# An antibody Fv against a betaproteobacterial winged helix-turn-helix protein

The starting design was an antibody Fv that sat mainly against the strands of a winged helix-turn-helix domain-containing protein from Betaproteobacteria.

Target: MTAQNQFDPSDTTKGRQRATLYTDLRKGTVSTIHAREVLGIMSPAARIMELRRQGHKIVTRAARVVDAAGVSHRSAIYELIVGAA

Starting design: VH: EVQLVESGAEVKKPGASVKVSCKASGYNFERQQMHWVRQAPGQRLEWMGWIYIIYDYAKYSQKFQDRVTITRDTSASTAYMELSSLRSEDTAIYYCARNGSSDDDGELVIQADFFAYWGQGTLVTVSS VL: QSALTQPASVSGSPGQSITISCTGTSSDDYSVYDVSWFQQHPGKAPKLMLYDFDERPSGVSSRFSGSKSGNTASLTISGLQAEDEADYYCSSDYSNTTVVFGGGTKLTVL

This is the structural model for those sequences.
């Protein structure tokens, strides 16, 4: 490892998680279940909070969604507002 | 007590515009959303759009997006819907409606009860 | 119009139960989300009776209940009363981005 912070993968992992989440948010809404099961992001709410701090306008909605096991859950659904005035 | 008070009835000619206001009271106006729904005589309800008040960002039904503008004035706790290029088939009662509750701990979580509160309705008549 | 189908009318006698269906039309994975039910008496604004399929707002009688099965949501009214005679609409938030209403169901209490 170089002189930078070595072997703190949570820092690089959080940055990659935010980038992945942002990419999907630009395509459409992202549910908490999708973020966990497909994107591998275990704490989507924390990443959304960090994206909001960076100035992104993100709406959270409560909705009922179906997980990979076919079970219905109340979950958060995130929507990025793009192109807003 | 949550109240939504809409502006009075309007009579318009084809080709004109109308702007309906919805004055809200009894809650934190910025923390909620506002929807606009219309109903022509004897017809179903039609969703026109909504506005995320805190972001001043409106989303519109595909049917109306070319003619409708939804805005708000937070200092007056008032939302507005303007419909342009009016036709006789735009004769309808226009309602504002508010979602039930959102999480107020900084998450802006909008609950599924989108239409918990309704204004009294504004009749807009379009005739030549 | 949109992808929510309701029967045009239903009827029942006082004291009976009735059910009104609301079915999403699927051409491509259109799932009904956040189905709500509204009661509308003539000349009045709609009143929210149920949201999120089966949640009752404060002040709504427990005679109104909801369910879902597949792409169909249902409103059940038990112990029918004369004042239940009204139009009933369902709504859904397709893809969590737009709202559509069903065509409405006229309930007659005979």
């Amino acid at each position: 490892m170089t002189a930078q912070n070595q072997f703190d993968p949570s820092d690089t992992t959080k940055g990659r998680q935010r980038a992945t989440l942002y990419t999907d948010l630009r395509k459409g809404t992202v549910s908490t279940i999708h973020a966990r099961e497909v994107l591998g992001i275990m704490s989507p709410a924390a990443r959304i909070m960090e994206l909001r701090r960076q100035g992104h306008k993100i709406v959270t909605r409560a909705a009922r969604v179906v997980d990979a096991a076919g079970v219905s859950h109340r979950s958060a659904i995130y929507e990025l507002i793009v192109g807003a005035a | 007590e949550v109240q939504l008070v809409e502006s009075g009835a309007e009579v318009k000619k084809p080709g004109a515009s109308v702007k309906v206001s919805c004055k809200a009271s009894g809650y934190n106006f910025e923390r909620q959303q506002m929807h606009w729904v219309r109903q022509a005589p004897g017809q179903r309800l039609e969703w026109m759009g909504w506005i995320y008040i805190i972001y001043d960002y409106a989303k519109y039904s595909q049917k109306f997006q070319d003619r409708v503008t939804i805005t708000r004035d937070t200092s007056a706790s008032t939302a507005y819907m303007e419909l342009s290029s009016l036709r006789s088939e735009d004769t309808a009662i226009y309602y504002c409606a508010r979602n039930g509750s959102s999480d107020d701990d900084g998450e802006l979580v909008i609950q599924a009860d989108f239409f918990a509160y309704w204004g009294q309705g504004t009749l807009v008549t379009v005739s030549s | 119009q949109s992808a929510l189908t309701q029967p045009a009318s239903v009827s029942g006698s006082p004291g009976q139960s009735i059910t009104i269906s609301c079915t999403g039309t699927s051409s491509d994975d259109y799932s009904v989300y956040d189905v709500s039910w509204f009661q509308q008496h003539p000349g009045k604004a709609p009143k929210l009776m149920l949201y999120d399929f089966d949640e009752r707002p404060s002040g709504v009688s427990s005679r109104f209940s909801g369910s879902k099965s597949g792409n169909t949501a249902s409103l059940t009214i038990s112990g029918l009363q004369a004042e239940d005679e009204a139009d009933y609409y369902c709504s859904s938030d397709y893809s969590n981005t737009t709202v559509v209403f069903g065509g409405g169901t006229k309930l007659t209490v005979l």

All structures and outcomes here were predicted by computer, not measured. Binder residues carry H: (heavy) or L: (light), target residues have no prefix, and numbering is sequential along each chain.

In CDR-H2, H:Y52, H:Y55 and H:Y57 together covered K57, I58, V59 and I81, while H:Y52 and H:K59 made polar contacts with E79. H:E107 in CDR-H3 paired with R52. The light chain formed salt bridges from L:D52 to R64 and R74 and from L:D93 to R61, and it also rested against A63, R64 and I77.

## 1. Charge reversal at L:55

Replacing E with K at position L:55 left the modelled interface about the same. Neither side chain held a steady target contact, which may explain the tolerance. Elsewhere, H:I110 met T60, and L:K68 came near the similarly charged R64. The replacement was not kept.

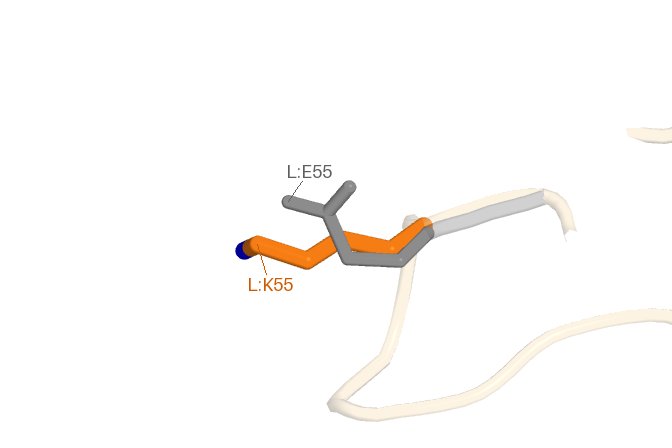
E to K at position L:55, with the old binder overlaid on the new pose, the old side chain gray and the new orange; target residues, otherwise blue, are too distant to appear. The close-ups each come from a single predicted structure, whose polar contacts are dashed; the discussion ignores those that don't recur across predictions.

## 2. Leucine at L:53

F to L at position L:53 made little difference to predicted binding, and the starting design stayed. The phenylalanine ring had lain against R64, whereas leucine found no lasting partner. L:Y33 gained contact with S72, so the ring's contribution was probably small or offset.

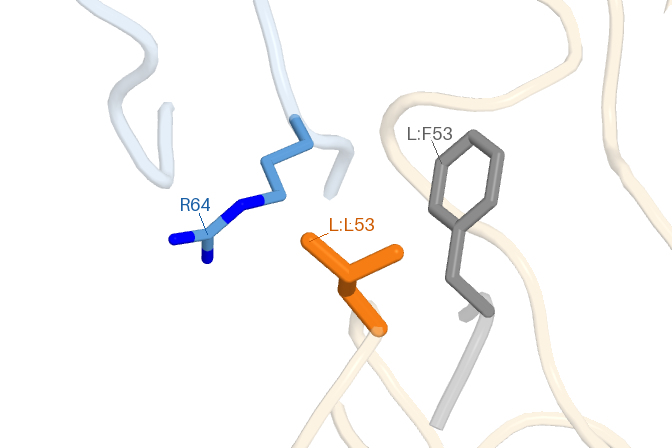
F to L at position L:53, beside target R64.

## 3. Tyrosine at H:107

With E to Y at position H:107, the design was a comparable predicted binder and was not adopted. Glutamate's salt bridge and backbone hydrogen bond to R52 gave way to tyrosine packing against the same residue. Arginine can partner either an acid or an aromatic ring, and here the exchange seemed roughly even.

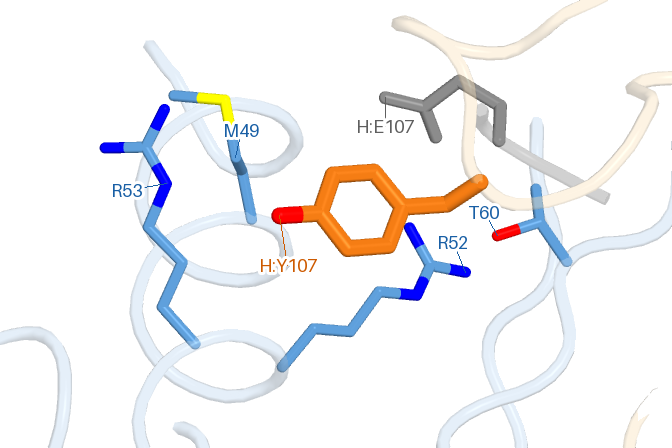
E to Y at position H:107, with target M49, R52, R53 and T60.

## 4. Threonine at L:96

N to T at position L:96 neither improved nor harmed the modelled interface appreciably. Asparagine had rested on I77, while threonine only grazed T29 and R61, suggesting that the I77 contact mattered little. The starting design remained the best so far.

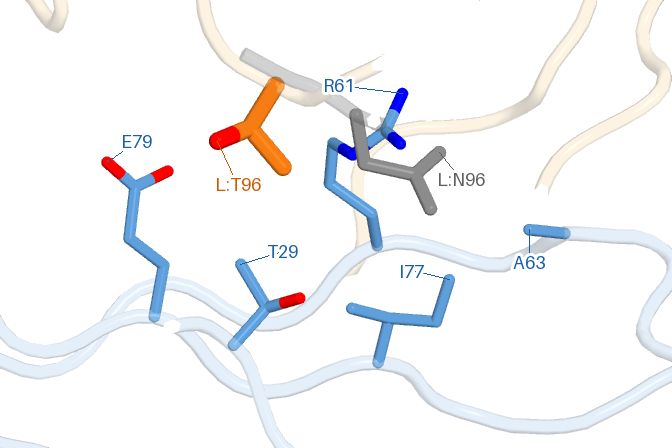
N to T at position L:96, with target T29, R61, A63, I77 and E79.

## 5. Changes at H:107, H:108 and H:112

This design combined E to Y at position H:107, L to P at position H:108 and A to L at position H:112. The modelled interface improved greatly, making it the best design so far.

Tyrosine again lay against R52. Proline brushed T60 as leucine had, and H:L112 lost alanine's faint contact with A62. The pose shifted: H:D104 formed a salt bridge with R52, and H:Y57 reached V59 and hydrogen-bonded to E79, while H:Y55 left V59.

R52 now had both an acidic and an aromatic partner. Proline may have helped by restricting the loop's backbone, but it was not tested alone. Since tyrosine by itself had been neutral, the gain apparently required at least one of the other replacements.

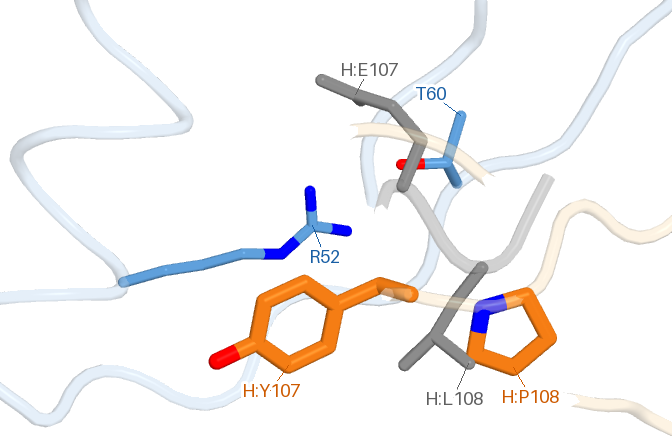
E to Y at position H:107 and L to P at position H:108, with target R52 and T60.

## 6. Glutamate at H:116

A to E at position H:116 produced a better predicted binder, which became the best design so far. Neither residue steadily touched the target, although L:V32 gained contact with V66. Extra negative charge might suit this arginine-rich surface, but the direct contacts did not explain the gain.

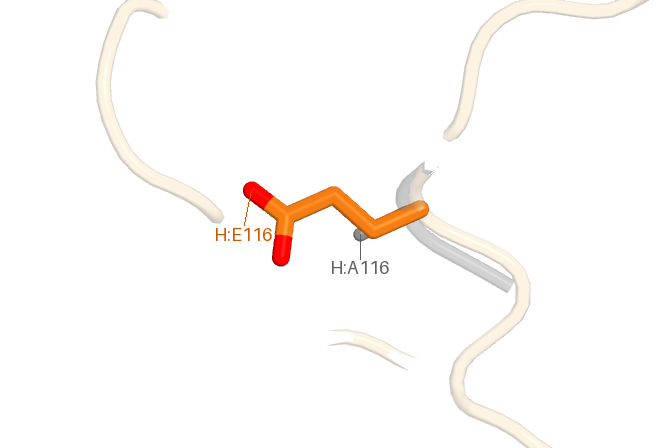
A to E at position H:116, with no target residue near enough to draw.

## 7. Changes at H:57, H:59 and L:96

Y to E at position H:57, K to L at position H:59 and N to V at position L:96 came together. The modelled interface deteriorated sharply, and all were dropped.

H:Y57 and H:K59 had both bonded to E79. In a shifted pose, H:E57 paired with K57 instead, and both new heavy-chain residues touched I81. L:V96 traded R61 for V59 and E79, while H:Y52 lost its hydrogen bond to the T60 backbone and H:Y55 left I58 and I81. The new contacts apparently could not make up for the disrupted CDR-H2 arrangement.

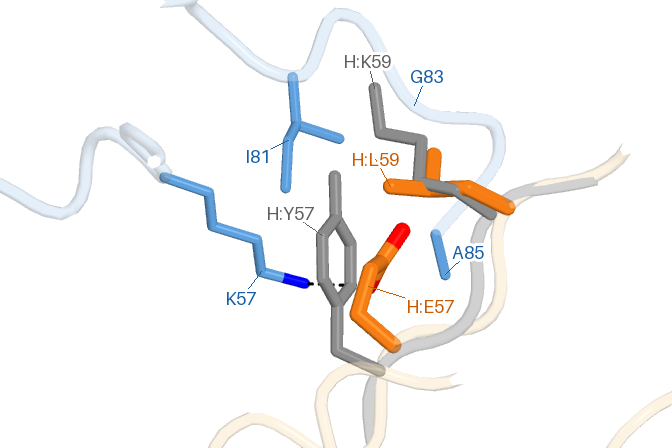
Y to E at position H:57 and K to L at position H:59, with target K57, I81, G83 and A85, the old binder overlaid on the new pose.

## 8. Tryptophan at H:109

V to W at position H:109 gave a far poorer predicted binder than design 6. Valine had fitted against T60 and R61, but tryptophan only skimmed T60. The binder moved, and CDR-H2 lost contacts with I58, V59 and T60. The large ring was probably hard to accommodate so close to the strand.

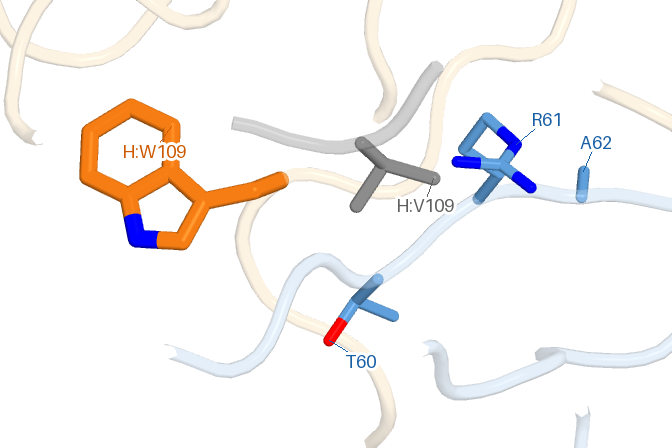
V to W at position H:109, with target T60, R61 and A62.

## 9. Changes at H:55, H:108 and H:109

After Y to E at position H:55, P to D at position H:108 and V to L at position H:109, predicted binding fell steeply. The variant could not be placed reliably, so its contacts were unknown. The replacements removed a ring covering K57, I58 and I81, a backbone constraint, and the valine beside T60 and R61; any could have mattered.

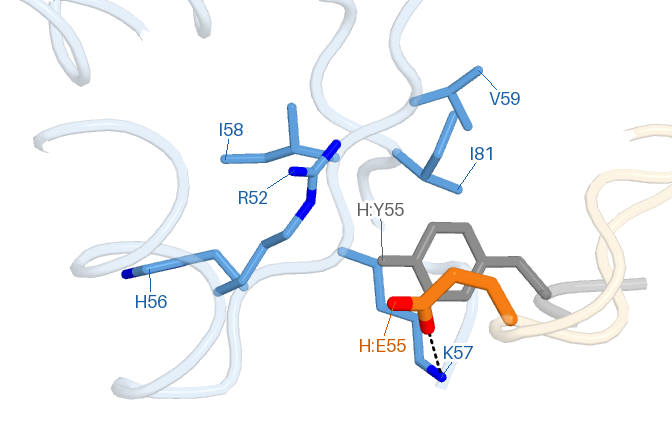
Y to E at position H:55, with target residues including K57, I58, V59 and I81.

## 10. Changes at H:110, L:32 and L:95

I to H at position H:110, V to E at position L:32 and S to L at position L:95 yielded a much poorer predicted binder, with no dependable pose. H:I110 had lain against R61 and made backbone hydrogen bonds with T60 and A62. L:V32 had touched V66, while L:S95 was peripheral. Making hydrophobic contact residues polar was a plausible, unisolated cause.

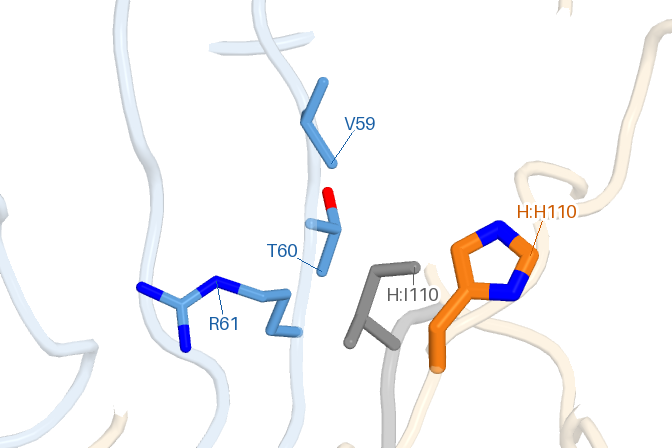
I to H at position H:110, with target V59, T60 and R61.

## 11. Changes at H:99, H:109 and L:96

This design carried N to A at position H:99, V to I at position H:109 and N to S at position L:96. The modelled interface deteriorated, leaving design 6 in place.

Position H:99 had no steady contact either way. Isoleucine kept valine's contacts with T60 and R61 and added A62, but serine touched R61 more faintly than asparagine had, and H:Y52 lost its bond to T60. The added contact did not ensure a gain, though no single replacement could be blamed.

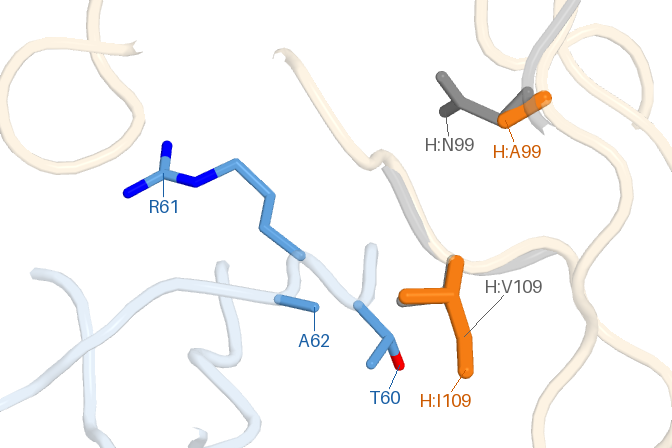
V to I at position H:109 and N to A at position H:99, with target T60, R61 and A62.

## 12. Tyrosine at H:110

I to Y at position H:110 caused a large deterioration in the modelled interface. Tyrosine preserved the backbone bonds to T60 and A62 and the R61 contact, and also reached V59. However, the pose shifted: H:Y57 lost V59 and its bond to E79, and H:Y52 switched its hydrogen bond from T60 to E79. The ring may have competed with CDR-H2 for room around V59.

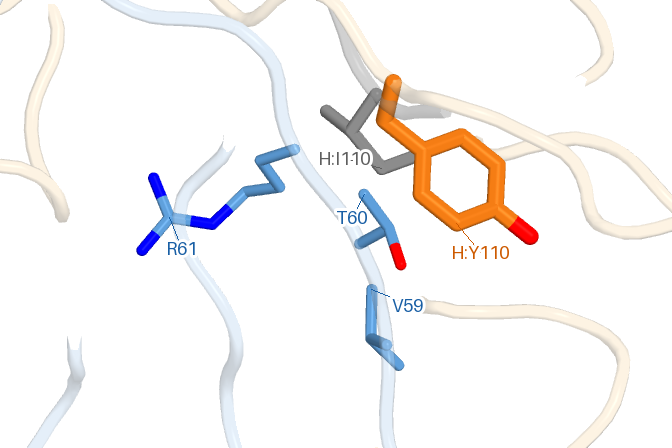
I to Y at position H:110, with target V59, T60 and R61.

## 13. Changes at H:57, H:107 and L:34

Combining Y to I at position H:57, Y to R at position H:107 and D to T at position L:34 made a far poorer predicted binder whose placement was uncertain. Isoleucine lacked the hydroxyl for bonding to E79, and threonine lacked the charge that had paired with R74. In the earlier pose, arginine would also have faced the positive R52. Each was a possible cost.

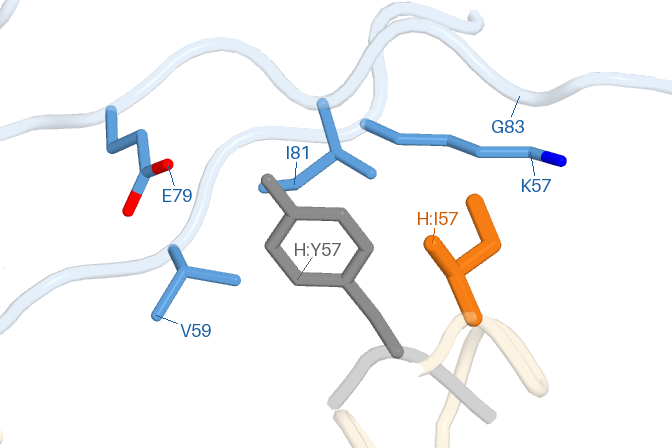
Y to I at position H:57, with target K57, V59, E79, I81 and G83.

## 14. Changes at H:105, H:108 and L:95

With D to N at position H:105, P to S at position H:108 and S to G at position L:95, the modelled interface deteriorated greatly. H:N105 lost aspartate's contact with M49, H:S108 only brushed R52 and T60, and L:G95 lost serine's light touch on A63 and R64. As the pose moved, the CDR-H2 hydrogen bonds to T60 and E79 disappeared. Looser loops or reduced negative charge might have been responsible.

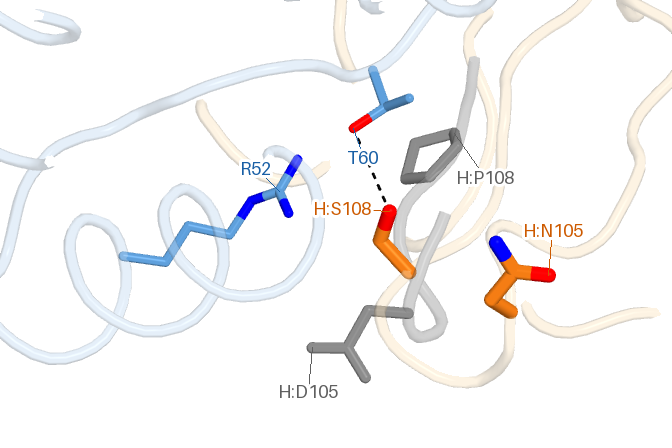
D to N at position H:105 and P to S at position H:108, with target R52 and T60, the old binder overlaid on the new pose.

## 15. Changes at H:104, H:105 and L:95

D to L at position H:104, D to I at position H:105 and S to V at position L:95 left predicted binding much weaker, without a trustworthy pose. H:D104 had supplied a salt bridge to R52 and a hydrogen bond to T60, which a leucine side chain cannot make. Although H:D105 had bordered the hydrophobic M49, this greasier combination seemed unsuited to the site.

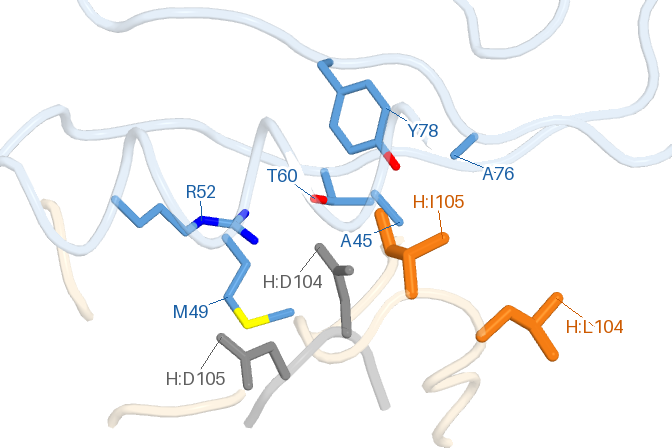
D to L at position H:104 and D to I at position H:105, overlaid on the earlier pose, with target residues including M49, R52 and T60.

## 16. Changes at H:108, L:32 and L:34

The replacements were P to I at position H:108, V to G at position L:32 and D to E at position L:34. The design was a much poorer predicted binder and had no reliable placement. Proline's constraint and valine's surface against V66 were both gone. Glutamate kept the charge that had paired with R74, but its extra length may have fitted less well.

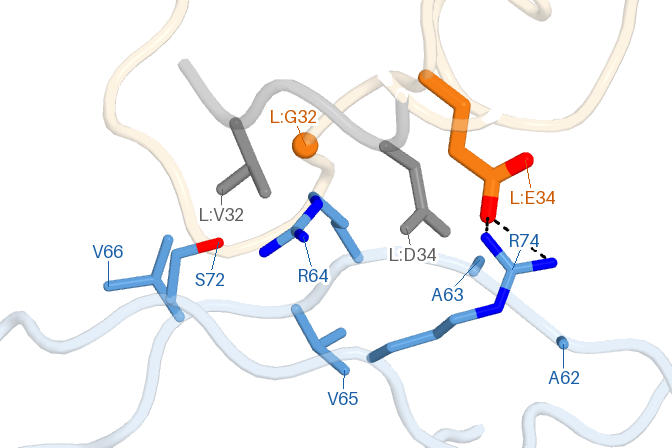
D to E at position L:34 and V to G at position L:32, with target residues including R64, V66 and R74.

## 17. Threonine at H:109

V to T at position H:109 made the modelled interface far worse. Threonine resembles valine in shape but swaps a methyl for a hydroxyl, and of the contacts with T60 and R61 it kept only a trace at T60. H:D104 also lost its bonds to R52 and T60, and H:Y57 its packing against E79. Together with the tryptophan result, this suggested a need for both compactness and hydrophobicity.

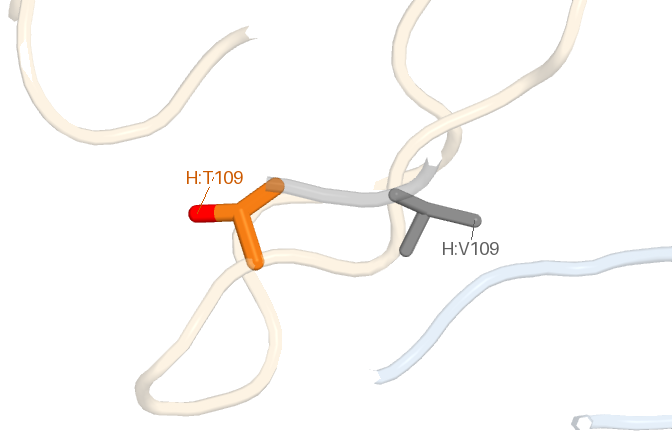
V to T at position H:109, the old binder overlaid on the new pose, with no target residue near enough to draw.

## 18. Changes at H:52, H:57 and L:53

Y to W at position H:52, Y to R at position H:57 and F to I at position L:53 resulted in a far poorer predicted binder with an unresolved pose. The tyrosines had covered V59 and bonded to T60 and E79, whereas L:F53 had scarcely reached R64. The heavy-chain replacements therefore seemed the likelier cause, though neither was isolated.

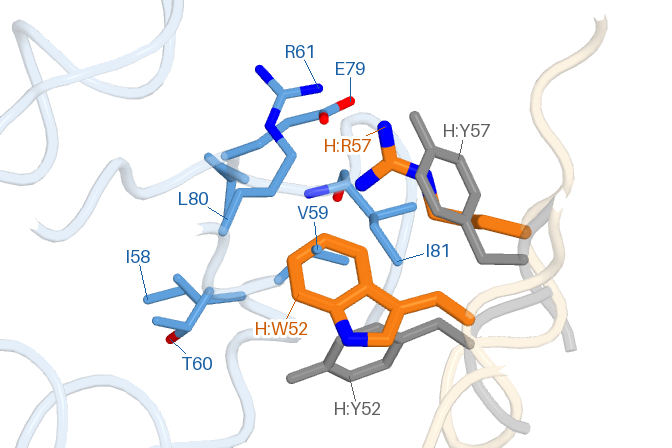
Y to W at position H:52 and Y to R at position H:57, overlaid on the earlier pose, with target residues including V59, T60, E79 and I81.

## The resulting design and the target's preferences

Design 6 was the best overall, a far better predicted binder than the start, with a confidently modelled interface. It carried E to Y at position H:107, L to P at position H:108, A to L at position H:112 and A to E at position H:116.

Final design: VH: EVQLVESGAEVKKPGASVKVSCKASGYNFERQQMHWVRQAPGQRLEWMGWIYIIYDYAKYSQKFQDRVTITRDTSASTAYMELSSLRSEDTAIYYCARNGSSDDDGYPVIQLDFFEYWGQGTLVTVSS VL: QSALTQPASVSGSPGQSITISCTGTSSDDYSVYDVSWFQQHPGKAPKLMLYDFDERPSGVSSRFSGSKSGNTASLTISGLQAEDEADYYCSSDYSNTTVVFGGGTKLTVL

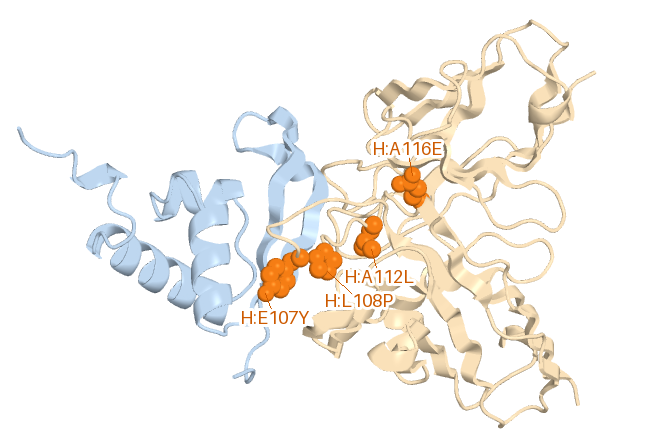
The final complex, with the target pale blue, the binder pale orange and side chains that differ from the start as orange spheres.

The predictions favored a CDR-H3 that paired backbone to backbone with T60 and A62, presenting the branched hydrophobic side chains of H:V109 and H:I110. Single replacements gave the clearest warnings here: tryptophan or threonine at H:109, and tyrosine at H:110.

Around that core, they favored tyrosines at H:52, H:55 and H:57 over the V59 and I81 patch, with hydrogen bonds to T60 and E79. The target's arginines were met by acids: H:D104, alongside the aromatic H:Y107, at R52; L:D52 at R64 and R74; and L:D34 and H:D113 at R74. L:V32 supplied a nonpolar partner for V66. Support for these positions came mostly from contacts and combined replacements, so it was less specific.

The predictions also favored retaining H:P108, H:L112 and H:E116 despite their scant direct contact. They argued against stripping acids from CDR-H3, replacing the CDR-H2 tyrosines, or adding bulk beside the strand that displaced the neighboring loop.